Shaping a nanobody against a DUF1841 family protein

An asparagine stands out on one helix of the target, a DUF1841 family protein from Nitrospinota: its polar amide sits among alanines, isoleucines and a phenylalanine. Here a nanobody is edited against this protein, and each candidate is compared with the parent, the best design so far. All structures and changes in binding come from computation, not from measurement.

The target sequence: MDFDKESQQRILRVAADKNEGRPTEELDERIARVLELHPEFDSIWEEGDMASIPREINGMIVNPFVHTVLHVIIDRQLQVGDPDYIAAAHTRLTEQGMDSHEALHAIIAIYANLHFAGTRKSTQFDSLDYETQVNSLAYKTE

The starting nanobody: DVQLVESGGGLVQPGGSLRLSCAASESDFRFNNYAWYRQGPGEQRELVAVIYAFFSPAYADSVKGRFTISRDNAKNMVYLLMSNLRPEDTAVYYCNRFFDGPWGQGTQVTVSS

This is the structural model for those sequences.
Amino acid sequence: MDFDKESQQRILRVAADKNEGRPTEELDERIARVLELHPEFDSIWEEGDMASIPREINGMIVNPFVHTVLHVIIDRQLQVGDPDYIAAAHTRLTEQGMDSHEALHAIIAIYANLHFAGTRKSTQFDSLDYETQVNSLAYKTE
Amino acid sequence: DVQLVESGGGLVQPGGSLRLSCAASESDFRFNNYAWYRQGPGEQRELVAVIYAFFSPAYADSVKGRFTISRDNAKNMVYLLMSNLRPEDTAVYYCNRFFDGPWGQGTQVTVSS
């Protein structure tokens, strides 16, 4: 899934259809699960194209569209088990006592930093640095 | 080559407040994520708060409602405002780029009557 307008329209459609039964496509089902993690966005999806604009939610500036795409990307990595260090990191953080959703956010933040750094510098996603940073995540350290 | 320098620690009475500062020397500061960790005597270093470039901050349950993490992208500074301090908040506090980099010396916070 990508940060383009086609992905935005797909998320808006899944949000609009959430009471019409379970989606049949794997990507739409993943989007639906991610939307359930952030019910504070529910009313925002009713705003159509305006849902992609950064806004203040619970005292912080958030872009709901960007946030949702990032969740979908990491959810897929976890479910598929590729890269395998993503599931390992999530398990490690939660076993150390971190909330499961916040552990997702820590991993997502690494992905986002590397993705947008690559976009700003017109470089490829650095998958070695992704592994290195994810493996260094810790809720408790020595 | 990131250098993170903590300051602002000290001795404070229970119920008091302190603001810790973290000076970062890096060019992409506003796109990076930063965290405060703390280590009490004989304890593991634990995450206290995270400030993200793209996400709302997160806090350990023990400090929620009392501590506020913030950043100043113009000055490349991360702050931790600690309010209503308790003796169990006594620790060396470390600022770190959240996933990367070595630990500094930290800044000591002592909460004692």
């Amino acid at each position: 899934m990508d940060f383009d307008k086609e992905s935005q329209q797909r998320i808006l459609r899944v949000a609009a259809d959430k009471n019409e039964g379970r989606p049949t496509e794997e990507l739409d089902e993943r989007i639906a699960r991610v939307l359930e993690l952030h019910p504070e966005f529910d009313s925002i999806w009713e705003e159509g194209d305006m849902a992609s604009i950064p806004r203040e939610i619970n005292g912080m500036i958030v872009n709901p569209f960007v946030h949702t795409v990032l969740h979908v990307i990491i959810d897929r990595q976890l479910q598929v088990g590729d890269p395998d260090y993503i599931a390992a990191a999530h398990t490690r953080l939660t076993e150390q006592g971190m909330d499961s959703h916040e552990a997702l956010h820590a991993i997502i933040a690494i992905y986002a930093n590397l993705h947008f750094a690559g976009t700003r510098k017109s470089t490829q996603f650095d998958s070695l640095d992704y592994e290195t940073q994810v493996n260094s995540l810790a809720y408790k350290t020595e | 080559d990131v250098q993170l320098v903590e300051s602002g620690g000290g001795l404070v009475q229970p119920g008091g407040s302190l603001r810790l500062s973290c000076a970062a020397s890096e060019s992409d500061f506003r796109f990076n994520n930063y965290a405060w960790y703390r280590q009490g005597p004989g304890e593991q270093r634990e995450l206290v708060a995270v400030i993200y470039a793209f996400f709302s901050p997160a806090y350990a349950d023990s400090v929620k409602g009392r501590f506020t993490i913030s950043r100043d992208n113009a000055k490349n500074m991360v702050y931790l405002l600690m309010s209503n301090l308790r003796p169990e908040d006594t620790a060396v506090y470390y600022c770190n780029r959240f996933f990367d980099g070595p630990w500094g010396q930290g800044t000591q916070v002592t909460v004692s009557s």

Residues are numbered sequentially along each chain, not by an antibody scheme.

The first candidate swaps F to L at position 99, in the binder's CDR3 loop. The starting design cannot be placed reliably on the target, so its contacts are unknown. The modelled interaction gets weaker. Leucine keeps the hydrophobic character without the ring, but the placement remains too uncertain to explain the loss.

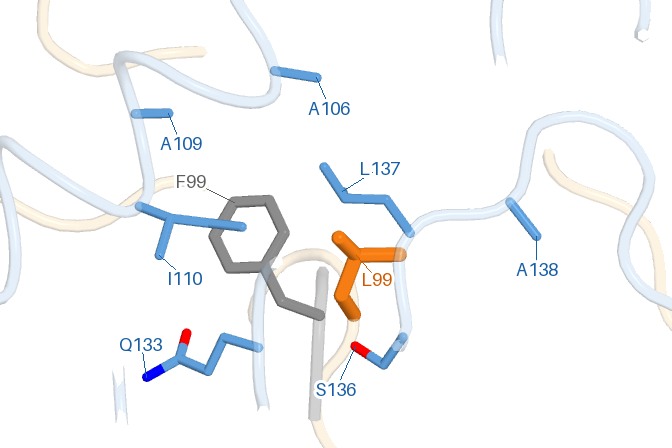
F to L at binder position 99, with the old side chain gray, the new one orange, and target residues including I110, Q133 and L137 blue. Each close-up shows one of several predicted models, with close polar atoms joined by dashes; only those that persist from model to model count as bonds in the text.

In CDR1, F to W at position 31 enlarges an aromatic residue whose partners are likewise unknown. Predicted affinity is about the same. The larger ring brings no definite binding mode, and the parent stays.

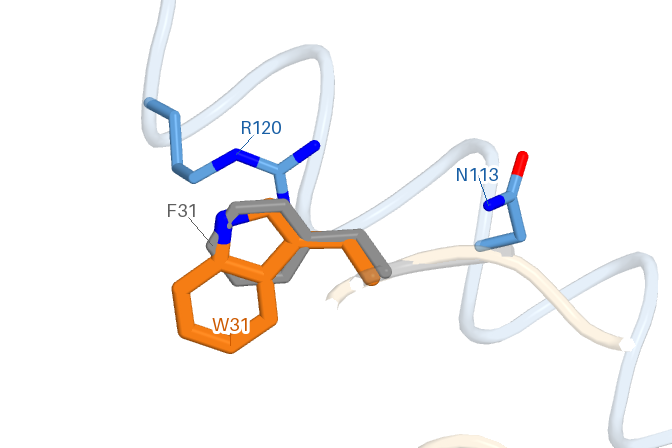
F to W at position 31, with target N113 and R120.

Swapping F to T at position 54 replaces a CDR2 ring, also without assigned contacts, with a small polar side chain. This is expected to hurt, and F54 is kept. Lost hydrophobic surface may be responsible, though there is no dependable structure to confirm it.

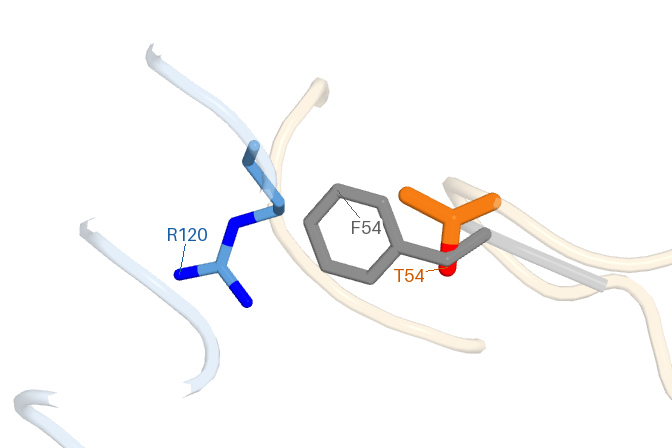
F to T at position 54, with target R120 and the old binder laid onto the new pose.

The next candidate combines P to Y at position 57, in CDR2, with F to W at position 99. Neither old residue has known partners. Predicted affinity is lower, and both swaps are dropped. Each adds bulk, but the complex is still unresolved and neither can be blamed alone.

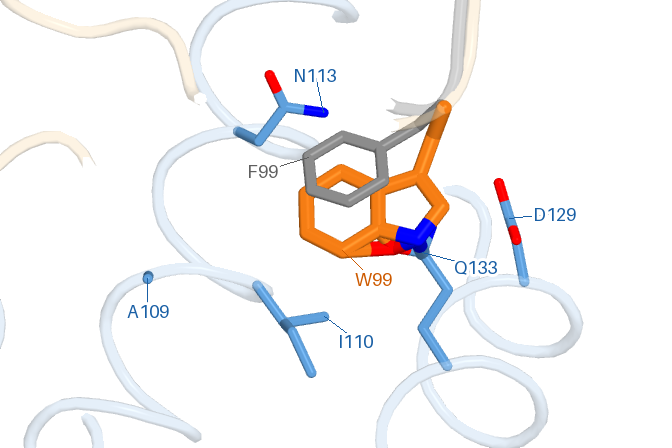
F to W at position 99, with target I110, N113, D129 and Q133 and the old binder laid onto the new pose.

F to L at position 98 removes another CDR3 ring whose contacts cannot yet be read. The swap is predicted to be harmful, so F98 remains. Its broad face may offer packing that leucine cannot, although this candidate also lacks a trustworthy pose.

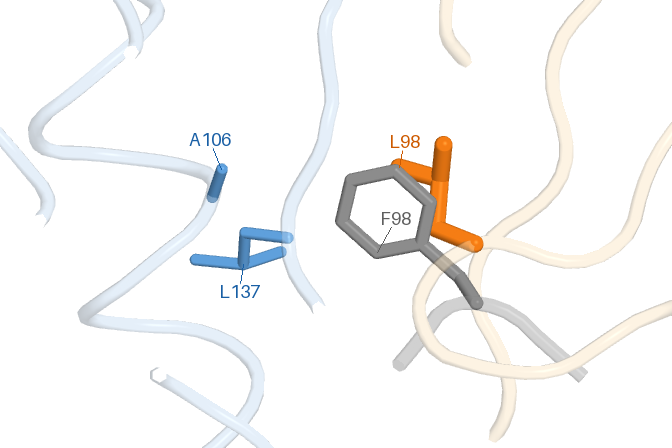
F to L at position 98, with target A106 and L137.

Two CDR2 swaps come together, F to I at position 54 and A to S at position 58, again with no earlier contacts to consult. The modelled interaction gets stronger, and this candidate becomes the parent. The binder now has a defined pose, in which S58 hydrogen bonds to target E102 and I54 grazes target H67, L70 and A112. The new hydroxyl is a plausible contributor, but the credit belongs to the pair.

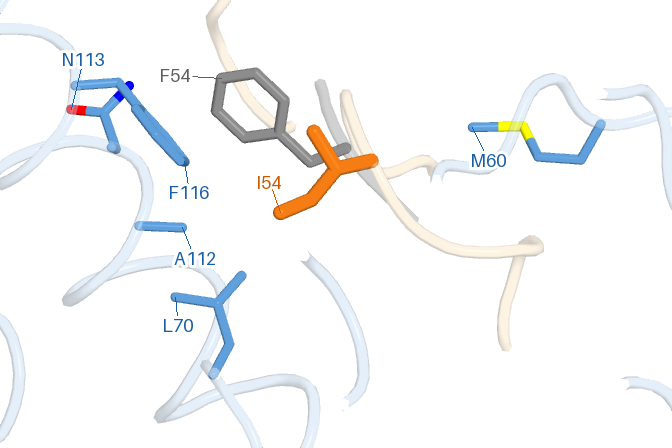
F to I at position 54, with target M60, L70, A112, N113 and F116.

N to D at position 33 puts a negative charge on a CDR1 residue that only brushes target A109. Predicted affinity is far lower, and the swap is discarded. The defined pose is gone. Since the two side chains are nearly the same shape, the likely cost is holding a carboxylate beside a nonpolar surface.

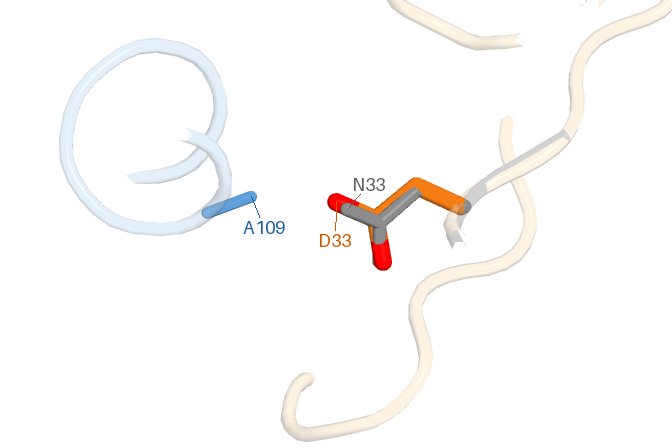
N to D at position 33, laid onto the earlier pose beside target A109.

D to K at position 100 reverses the charge of a CDR3 residue with no lasting target contact. The swap is predicted to be helpful and is carried forward. K100 just reaches target S136, while the binder's framework Q44 gains contact with target E142. These small changes explain little, though a positive charge may better suit a target that is acidic overall.

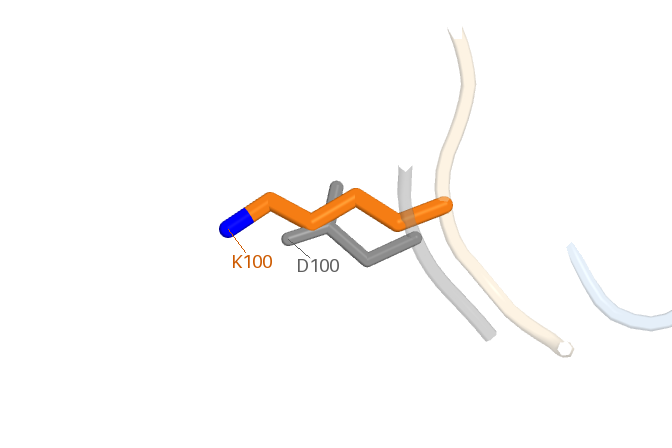
D to K at position 100, with no target residue near enough to draw.

Y to Q at position 52 removes a CDR2 ring that rests against target A106 and A109. The modelled interaction gets much weaker, so Y52 stays. With glutamine, the binder can no longer be placed with confidence. Alanines a turn apart leave a shallow patch on a helix, which a flat ring probably covers better than a flexible amide.

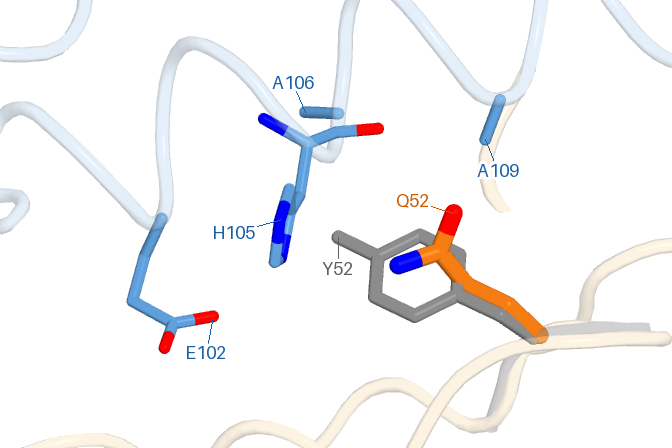
Y to Q at position 52, laid onto the earlier pose with target E102, H105, A106 and A109.

F to Y at position 99 adds a hydroxyl to a ring that lies against target Q133. The swap is predicted to be tolerated, without gain, and the parent is unchanged. Y99 instead leans on target S136 and forms a backbone hydrogen bond with it, apparently an even trade.

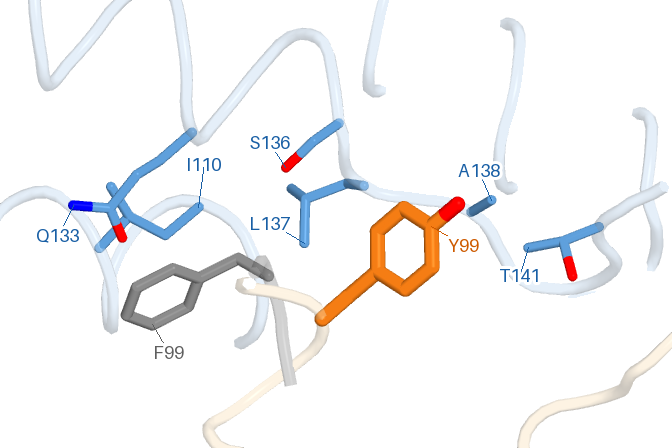
F to Y at position 99, with target residues including Q133, S136 and L137.

Another candidate pairs D to W at position 28 with F to I at position 55. In the parent, D28 of CDR1 forms a salt bridge with target K121, and F55 of CDR2 nestles among target H67, H105, I108 and A109. The pair is predicted to be severely damaging and is not kept. No reliable pose survives. Losing the charge pair, the aromatic packing or both could account for this.

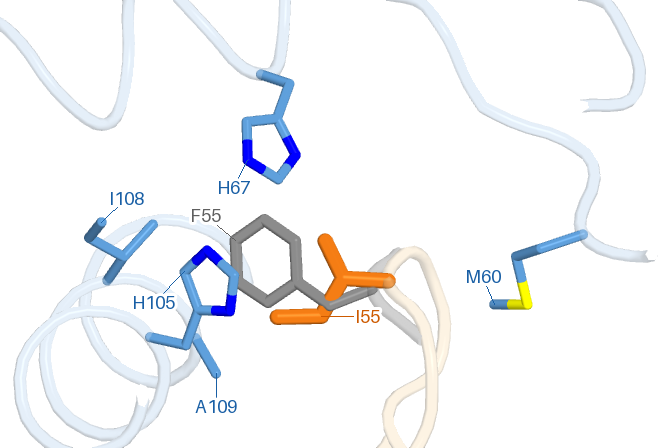
F to I at position 55, laid onto the earlier pose with target M60, H67, H105, I108 and A109.

F to P at position 99 exchanges the ring lying on target Q133 for one that closes onto the backbone. Predicted affinity is higher, making this the new parent. P99 fits against target I110, Q133, S136 and L137. Elsewhere, binder Y37 gains a hydrogen bond to the backbone of target A138 and binder K100 meets target Q133, while binder Q44 leaves target E142. Leucine fared poorly here in the starting design, so smaller size alone seems insufficient. Proline may also hold the loop in a shape that sits closer to the target.

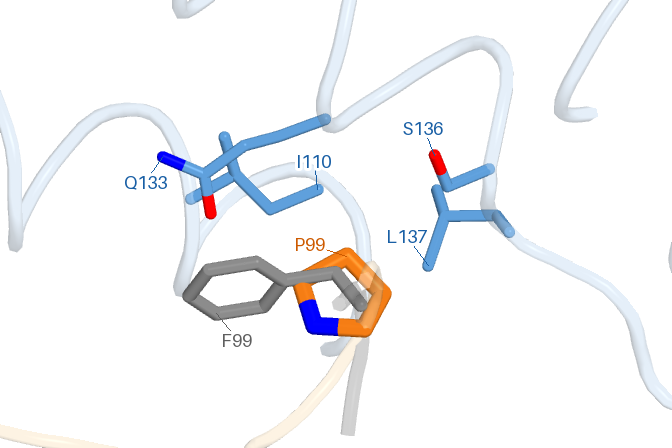
F to P at position 99, with target I110, Q133, S136 and L137.

F to R at position 31 alters a residue that lies along target R120 and makes a backbone hydrogen bond to target N113, the helical asparagine. Predicted affinity hardly moves, and F31 is retained. R31 preserves both contacts but brings like charges together. Binder Y52 gains a hydrogen bond to the backbone of target A106, while binder N32 loses its bond to target N113. Gains and losses may cancel, and a backbone bond could explain why tryptophan also makes little difference here.

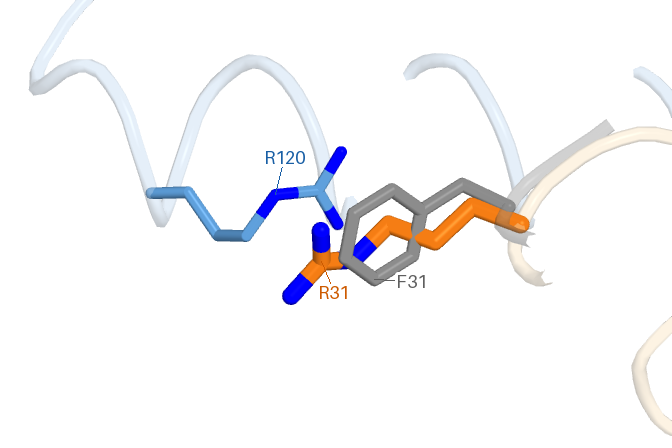
F to R at position 31, with target R120.

Y to R at position 59 places a positive charge on a CDR2 residue that skims target E102. The swap is predicted to be harmless but no better, so the parent stands. Arginine also only skims that glutamate, probably too loosely for the opposite charges to pay off.

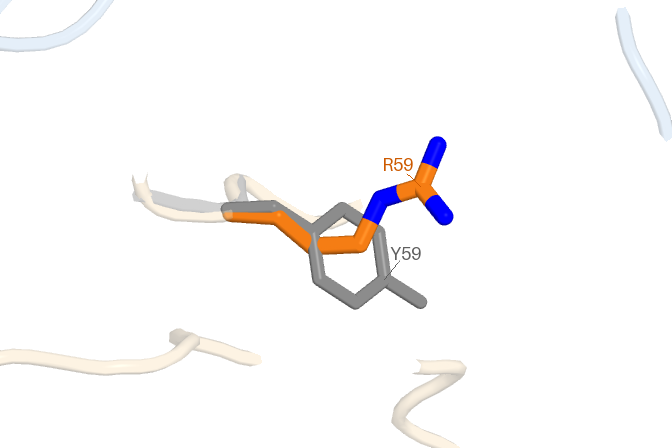
Y to R at position 59, with no target residue near enough to draw.

I to F at position 54 restores the original ring where isoleucine now lightly touches target I61, L70, A112 and F116. The modelled interaction is about as strong as before, and I54 stays. F54 settles against target F116, and binder Y37 gains contact with target T141. Either hydrophobe seems to serve. This hints that S58 matters more in the earlier pair, although CDR3 has since changed.

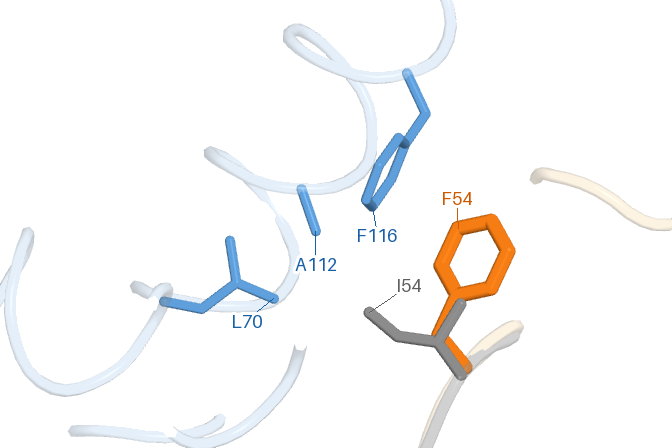
I to F at position 54, with target L70, A112 and F116.

The best design carries F to I at position 54, A to S at position 58, F to P at position 99 and D to K at position 100. Its predicted affinity is far higher than that of the start, and its interface is modelled with confidence.

Its sequence: DVQLVESGGGLVQPGGSLRLSCAASESDFRFNNYAWYRQGPGEQRELVAVIYAIFSPSYADSVKGRFTISRDNAKNMVYLLMSNLRPEDTAVYYCNRFPKGPWGQGTQVTVSS

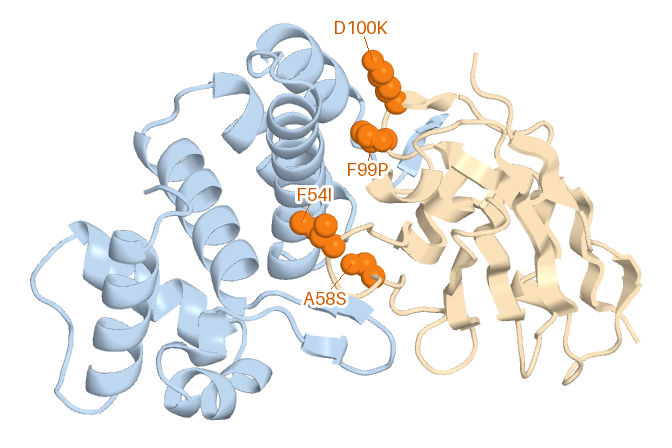
The final complex, with the target pale blue, the binder pale orange and the side chains that differ from the start as orange spheres.

Against this target, the predictions favor a hydrophobic center. The binder's aromatic Y52, F55 and F98 cover the helical face around target H105, A106 and A109, reaching out to H67 and L137, while compact P99 fits by target I110 and Q133. Binder position 54 accepts isoleucine or phenylalanine, and positions 31 and 59 tolerate the swaps tried.

Around that center, they favor complementary polar groups. Binder D28, K64 and K100 form salt bridges with target K121, E102 and D129, respectively, and small, polar S58 now rests against E102. Binder F31 and N32 hydrogen bond to target N113. The framework adds hydrogen bonds from Y37, R45 and L47 to the backbone of target A138, T141 and Y139.

The predictions argue against an acid at binder position 33 or 100, threonine at 54, leucine at 99, and giving up the ring at 52 or 98. They also disfavor replacing D28 and F55 together, or adding bulk at positions 57 and 99 at once.